The target was a thioredoxin from Saganbacteria, a member of a family of small proteins that exchange disulfide bonds. The site lay around its active-site cysteines, on a patch of loops and helices, and the binder was a nanobody.

Target sequence: MHNYQSTKGISDLSVALKSGRPVVVKLGADWCPPCRQMKPILTELKQELDGKAVILDLDIEKNRDLAKQFKVTLIPTTIFYDKSGKVKSVKVGFLSKQQIKRELGL

Starting nanobody: QVQLVESGGGLVQAGGSLRLSCAVSGRTSDIYLTGWFRQAPGKEREFVATISRNGRFTLYADSVKGRFTISRDTAKNMVFLQMNSLKIEDTALYYCAVQVGGDYFMFGSESGYNYWGQGTQVTVSS

This is the structural model for those sequences.
């Protein structure tokens, strides 16, 4: 229905990758319990890591182009980008705050 | 715990249509994905389509995209596979399967699906 919404995640990611900061992209869905469990963790990390890293919590139903581009075969899937905008790692399944910080080198 | 019964298979000419049904019973509140898989003689079982509990997420194998539609009737605990423009290559035993809880949900891998039906045969003739 709204093609505009399907491109917002791509735009947000493009901006984030030009920030000069590491970027974390989590792909999930509202029907997915482990994805829901990560939501407060990512909200806390957005505040803790403001200015240090960019955190994007994206819904696969609203970001089908991104899900397709990354060939997402399961959720939750979390993609870690380095400061230069290159994919550093891809993690599958639930991640704790500590696991995300470790992946970021923090 | 969860039982699945497929129906709607049969013999159909190429270019024809069939609608498969999957009746789901038991502990249905724990189901997050319901999918269809198929196995042709002498081949590995392959992913066809999956649908989320809320019906808003669907995924199709490339070989069936545009021809097959997965849907659900939540009130009746039913999932359907509408198969149009059938080809001889679609001949297979079709299984429905469900994913119940866990740390992640796999869309197109059979290893993510916990409960399986016995299958319904679809045969497409020229």
């Amino acid at each position: 229905m709204h093609n505009y919404q399907s491109t917002k995640g791509i735009s947000d990611l493009s901006v984030a990758l030009k920030s000069g900061r590491p970027v974390v992209v989590k792909l999930g869905a509202d029907w997915c319990p482990p994805c829901r469990q990560m939501k407060p963790i990512l909200t806390e990390l957005k505040q803790e890591l403001d200015g240090k890293a960019v955190i994007l919590d994206l819904d696969i139903e609203k970001n089908r182009d991104l899900a397709k581009q990354f060939k997402v075969t399961l959720i939750p899937t979390t993609i870690f980008y380095d400061k230069s905008g290159k994919v550093k790692s891809v993690k599958v399944g639930f991640l704790s705050k500590q696991q995300i910080k470790r992946e970021l080198g923090l | 715990q969860v039982q699945l019964v497929e129906s709607g298979g049969g013999l159909v000419q190429a270019g024809g249509s069939l609608r498969l049904s999957c009746a789901v019973s038991g502990r249905t509140s724990d189901i997050y994905l319901t999918g269809w898989f198929r196995q042709a003689p002498g081949k590995e079982r392959e992913f066809v389509a999956t649908i989320s509990r809320n019906g808003r997420f669907t995924l199709y194998a490339d070989s069936v995209k545009g021809r097959f539609t997965i849907s659900r009737d939540t009130a009746k605990n039913m999932v359907f596979l509408q198969m149009n423009s059938l080809k001889i290559e679609d001949t297979a035993l079709y299984y429905c399967a469900v994913q119940v809880g866990g740390d992640y949900f796999m869309f197109g891998s059979e290893s993510g699906y916990n409960y399986w039906g016995q299958g319904t045969q679809v045969t497409v003739s020229s």

All structures and binding effects here came from computation, not measurement. Numbering runs sequentially along each chain rather than following an antibody scheme.

At the start, the binder's CDR1 lay against target W31 and P33, while CDR2 met W31, I60, E61 and R64. CDR3 covered W31 through P34, V72 through I75, and G93, with backbone hydrogen bonds to T73, I75 and F94. Each design was built on the best so far, the incumbent, and compared with it.

Swapping in L33→H + N54→G + F107→Y was predicted to leave a far weaker binder, and no reliable bound structure emerged. Binder L33 in CDR1 had rested on target W31, N54 in CDR2 had grazed W31 and E61, and F107 in CDR3 had nestled among I60 and V72 through I75. Adding polar groups at greasy contacts may have been costly, but no single substitution could be blamed.

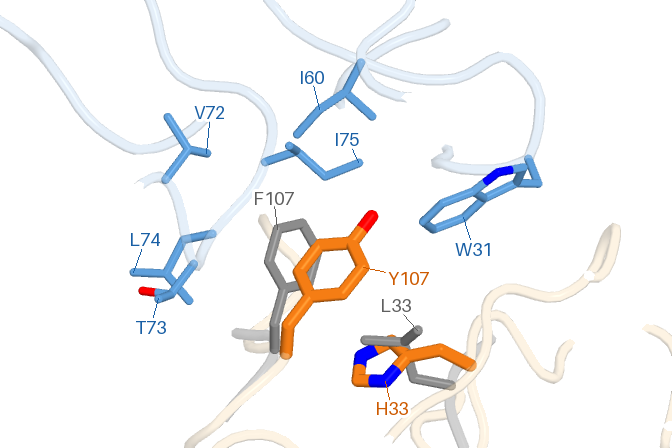
Binder F107→Y and L33→H near target W31, I60 and V72 through I75, with old side chains gray, new ones orange and target residues blue. Throughout, dashed lines are the polar contacts of just the one model drawn; only those that persist from model to model count as bonds in the text.

For Y32→V + L33→V + R56→G, expected binding was far weaker than the incumbent's, again without a convincing placement. The valines shortened CDR1 side chains that had reached target W31 and P33. Glycine in CDR2 removed the charge behind a salt bridge to target E61, at a position whose backbone had also bonded to R64. Any of these could have mattered.

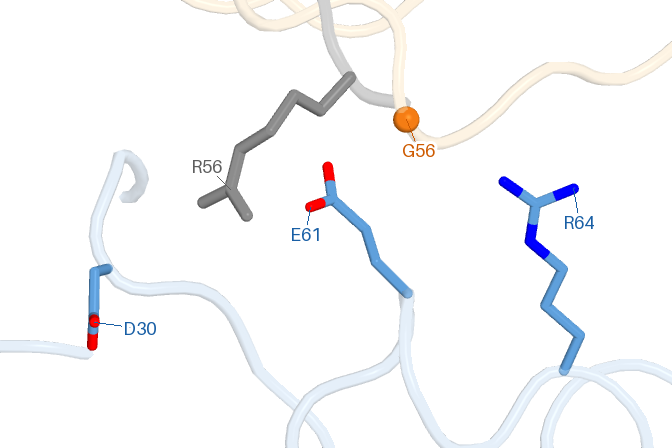
Binder R56→G beside target D30, E61 and R64.

F57→W left the binder stronger in the prediction and became the incumbent. In CDR2, phenylalanine had covered target I60 and E61. Tryptophan kept both and extended to R64 and A67, while binder N54 gained a hydrogen bond to E61. The larger ring probably filled surface that phenylalanine had left open.

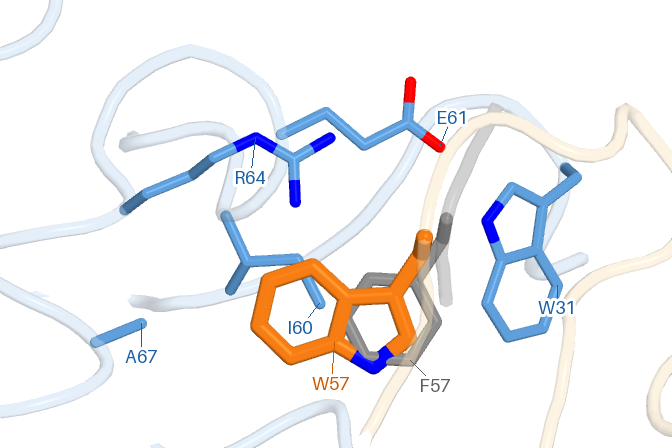
Binder F57→W among target W31, I60, E61, R64 and A67.

Y104→M seemed not to matter for predicted binding and was not kept. Like tyrosine, methionine at this CDR3 position lay against target L74 and G93, and it also reached V92. A flexible chain could apparently stand in for the ring.

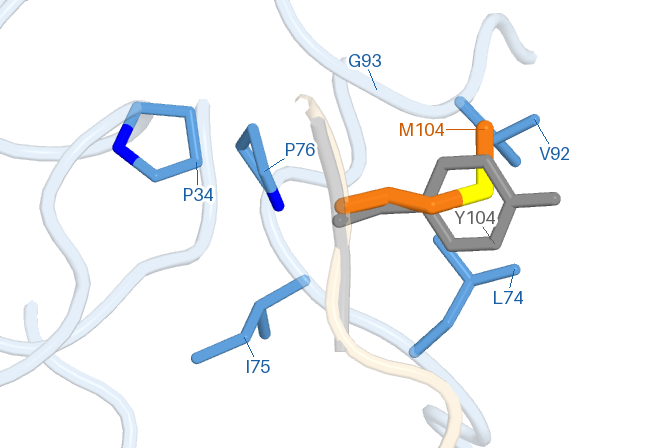
Binder Y104→M near target L74, V92 and G93.

Introducing L33→V + Y104→R + F107→L made the modelled binder far weaker, with no dependable complex. The substitutions shortened the CDR1 contact with target W31, put a charge where CDR3 had met L74 and G93, and removed the ring that now lay among W31, I60 and V72 through I75. Their effects could not be separated.

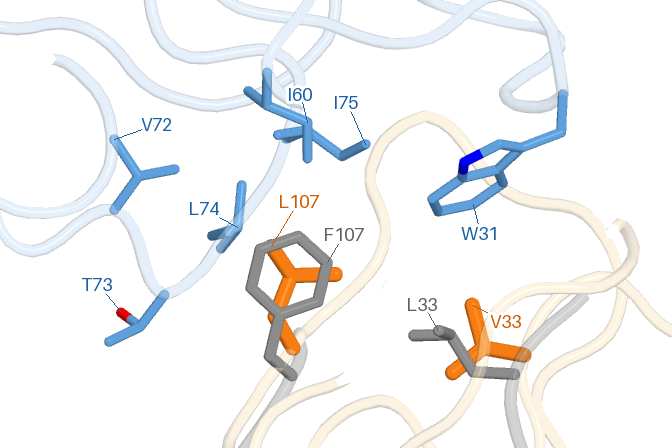
Binder F107→L and L33→V with target W31, I60 and V72 through I75.

With F107→Q, binding was expected to fall far below the incumbent's. This substitution alone left the nanobody without a credible position on the target. Glutamine's polar amide was presumably a poor replacement for a broad, nonpolar ring beside target I60, V72, L74 and I75.

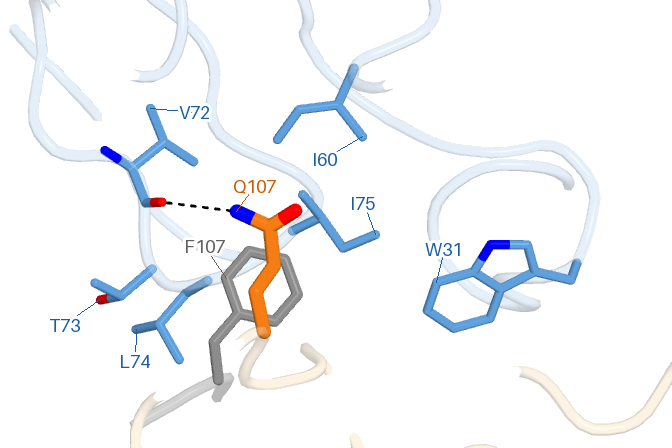
Binder F107→Q beside target W31, I60 and V72 through I75.

D103→L gave a weaker binder in the model. In the incumbent, this CDR3 aspartate only brushed target P34, P76, G93 and F94, and leucine did the same. Binder R53 picked up a contact with W31, so the contacts did not explain the decline.

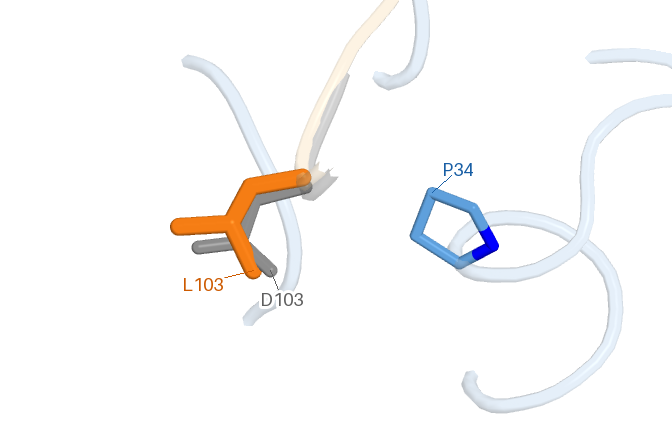
Binder D103→L near target P34.

Y104→G appeared to hurt computed binding. Tyrosine had leaned on target L74 and G93, whereas glycine merely skimmed P34 and L74 through P76. Binder F107 also lost touch with L74, suggesting that a side chain at 104 helped seat the neighboring stretch of CDR3.

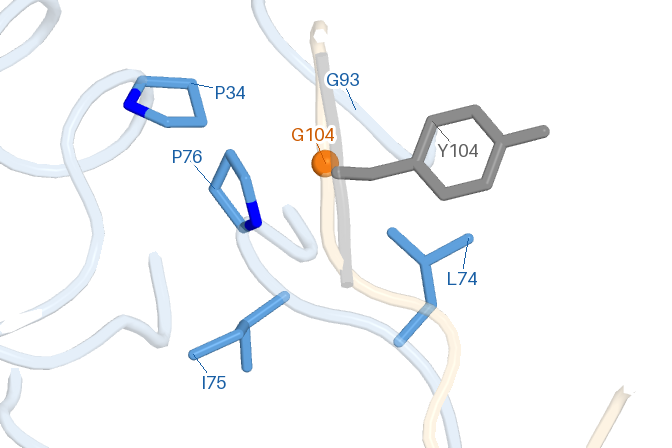
Binder Y104→G near target P34, L74 through P76, and G93.

Swapping in G101→A + F105→L + G108→I was predicted to strengthen binding, and this CDR3 trio joined W57 in the incumbent. Where the glycines had offered little or nothing, alanine met target P33 and isoleucine settled against T73. Leucine gave up phenylalanine's contacts with P33 and P34 but kept W31, C32 and the backbone bond to I75. Target W31 also gained binder N54 and W57 as partners while losing Y32 and F107. Replacing glycines may have added contact surface and stiffened the loop, though the credit belonged to the set.

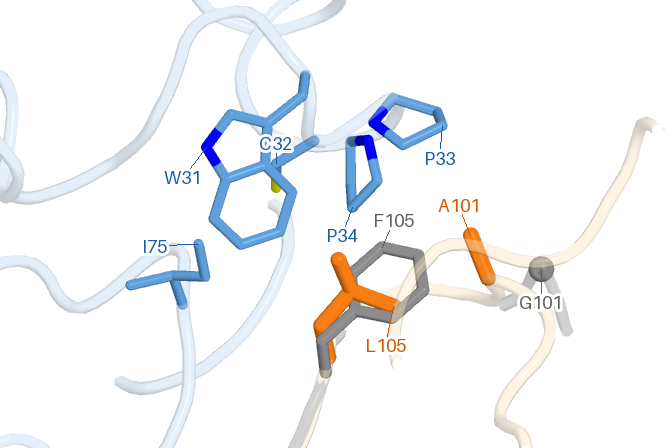
Binder F105→L and G101→A with target W31 through P34 and I75.

For Y104→K, expected binding was stronger than the incumbent's, and the lysine was carried forward. It touched target L74 and G93 just as tyrosine had, with no new salt bridge. Its long hydrocarbon stem could plausibly cover that surface while leaving the charge in water, but the contacts did not show why it did better.

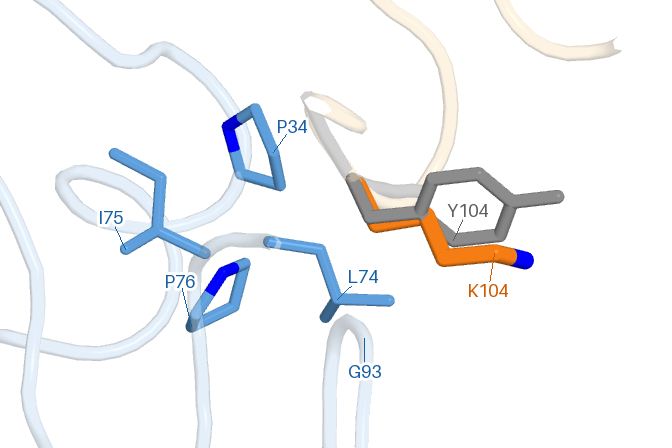
Binder Y104→K near target L74 and G93.

Y32→L + S52→I + D103→E left the binder far weaker by prediction. Each position kept its target partner: P33 for 32, W31 for 52, and the F94 backbone, bonded in the incumbent, for 103. Nearby, binder F107 regained W31, but L33 and N54 lost it, and N54's hydrogen bond to E61 disappeared. A branched isoleucine may have crowded that corner, although it was not tested alone.

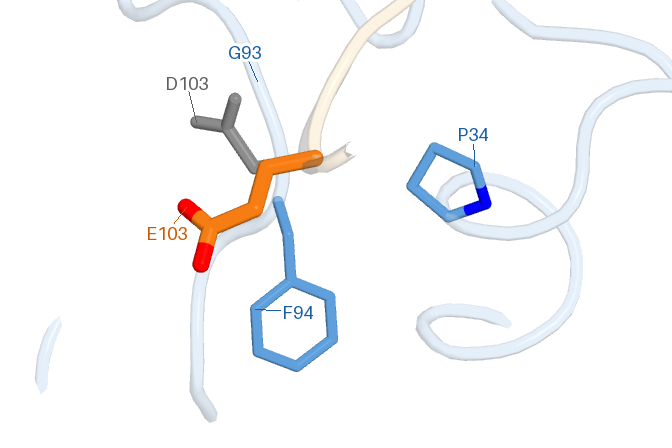
Binder D103→E near target P34, G93 and F94.

D103→T + K104→L + L105→T seemed to hurt modelled binding badly. The backbone bonds to target F94 and I75 survived, and leucine at 104 still met L74 and G93. Threonine at 105 kept W31 but traded C32 for I75, while binder A101 lost P33 and N54 lost W31. A shorter, more polar residue at 105 perhaps fitted the active-site loop less well, though its companions clouded that reading.

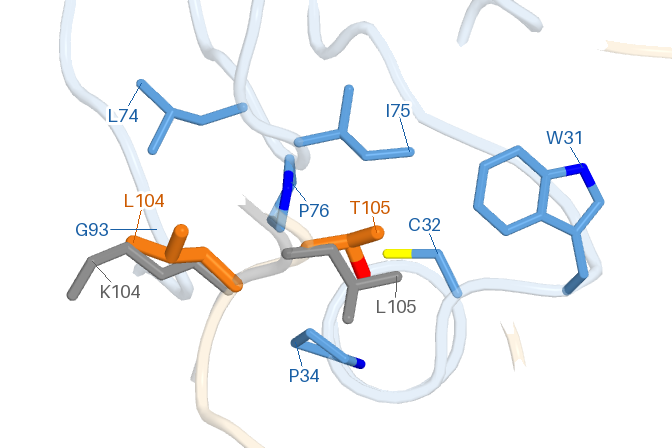
Binder L105→T and K104→L with target W31, C32, P34, L74 through P76, and G93.

Putting in K104→Y + M106→L + F107→L produced a far weaker predicted binder. Positions 104 and 106 both stayed against target L74, but leucine at 107 reached neither I60 nor L74. In CDR2, N54 lost its bond to E61 and W57 left R64. The smaller residue at 107 was a plausible culprit, but this design also undid the favorable lysine.

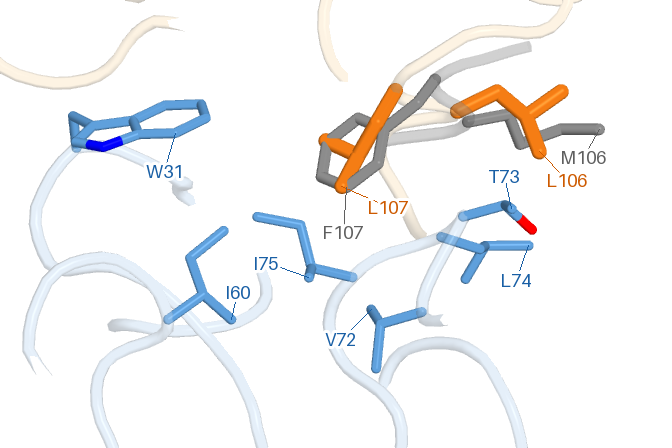
Binder F107→L and M106→L with target W31, I60 and V72 through I75.

With K104→H, we'd expect weaker binding than the incumbent's. Histidine kept target L74 but no longer reached G93, and binder F107 came away from L74, as it had with glycine at 104. The position seemed to need more reach than this compact ring provided.

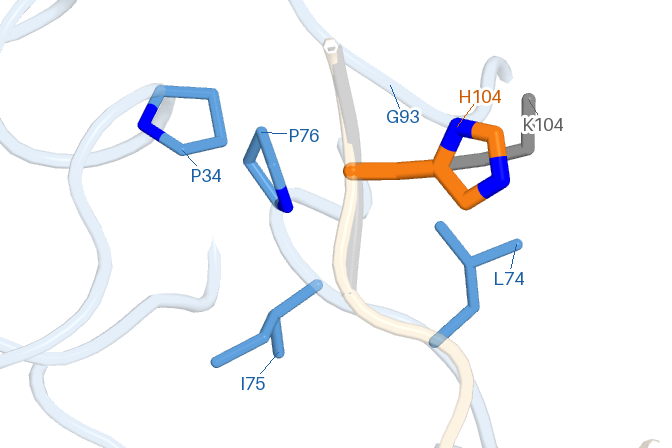
Binder K104→H near target L74 and G93.

S52→A left predicted binding about equal, so serine stayed. Both small residues sat against target W31, suggesting that the hydroxyl was dispensable. Elsewhere in CDR2, R56 and W57 lost their contacts with target R64 at no clear cost.

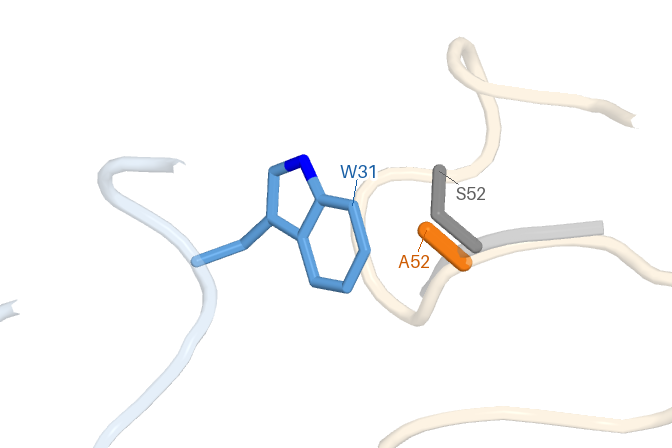
Binder S52→A against target W31.

G102→W looked very damaging to computed binding. Glycine in CDR3 had only grazed target P34, and tryptophan did no more, so the contacts offered no explanation. The loop may have needed glycine's backbone freedom, or lacked room for a large ring.

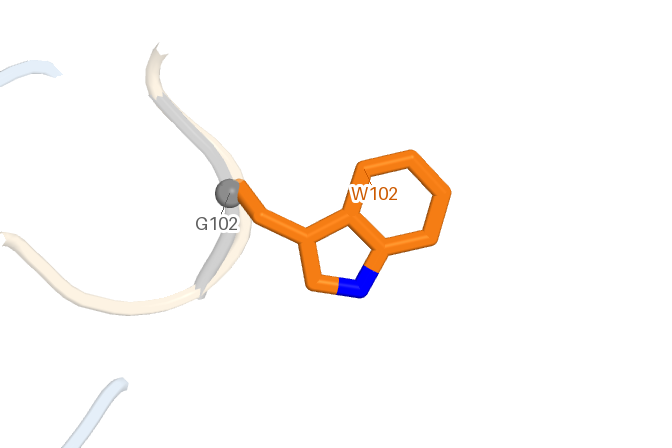
Binder G102→W, with no target residue close enough to be drawn.

Swapping in S52→R + R56→Q + I108→Y was predicted to weaken binding. Arginine at 52 kept target W31 and formed a salt bridge with E61, while glutamine at 56 lost the original bridge and all steady contact. Tyrosine met T73 as isoleucine had. Binder N54 lost W31 and E61, and W57 lost R64, so the relocated bridge apparently could not make up for the disturbance around it.

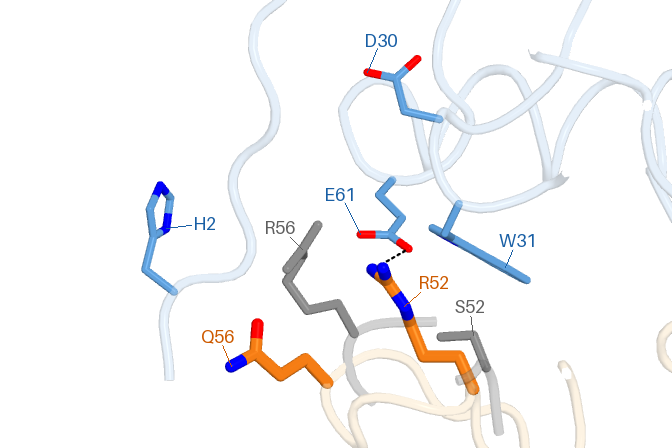
Binder S52→R and R56→Q with target H2, D30, W31 and E61.

The best design overall carried F57→W + G101→A + Y104→K + F105→L + G108→I. It was predicted to bind far better than the starting nanobody, with a confidently modelled interface.

Final nanobody: QVQLVESGGGLVQAGGSLRLSCAVSGRTSDIYLTGWFRQAPGKEREFVATISRNGRWTLYADSVKGRFTISRDTAKNMVFLQMNSLKIEDTALYYCAVQVAGDKLMFISESGYNYWGQGTQVTVSS

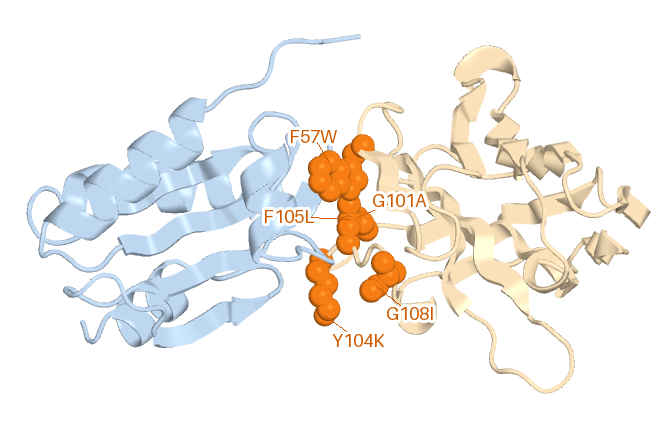
The final complex, with the target pale blue, the binder pale orange and side chains that differ from the start as orange spheres.

On this target, the predictions favored a CDR3 with backbone bonds to T73, I75 and F94 and with phenylalanine at binder 107, facing I60 and V72 through I75. Every design that replaced that ring fared far worse, though only glutamine was tried alone. Binder 104 favored a long side chain over target L74 and G93, preferably lysine, with M106 also against L74. The nonpolar set of A101, L105 and I108 suited target P33, W31 and C32, and T73, respectively.

In CDR2, the predictions favored tryptophan at 57 over target I60, E61 and R64, and accepted serine or alanine at 52 beside W31. The best design also kept N54 and R56 as polar partners for E61, and Y32 and L33 in CDR1 against P33 and W31, although none of these was changed in isolation. The substitutions most clearly worth avoiding were tryptophan at 102, leucine at 103, glycine or histidine at 104, and glutamine at 107.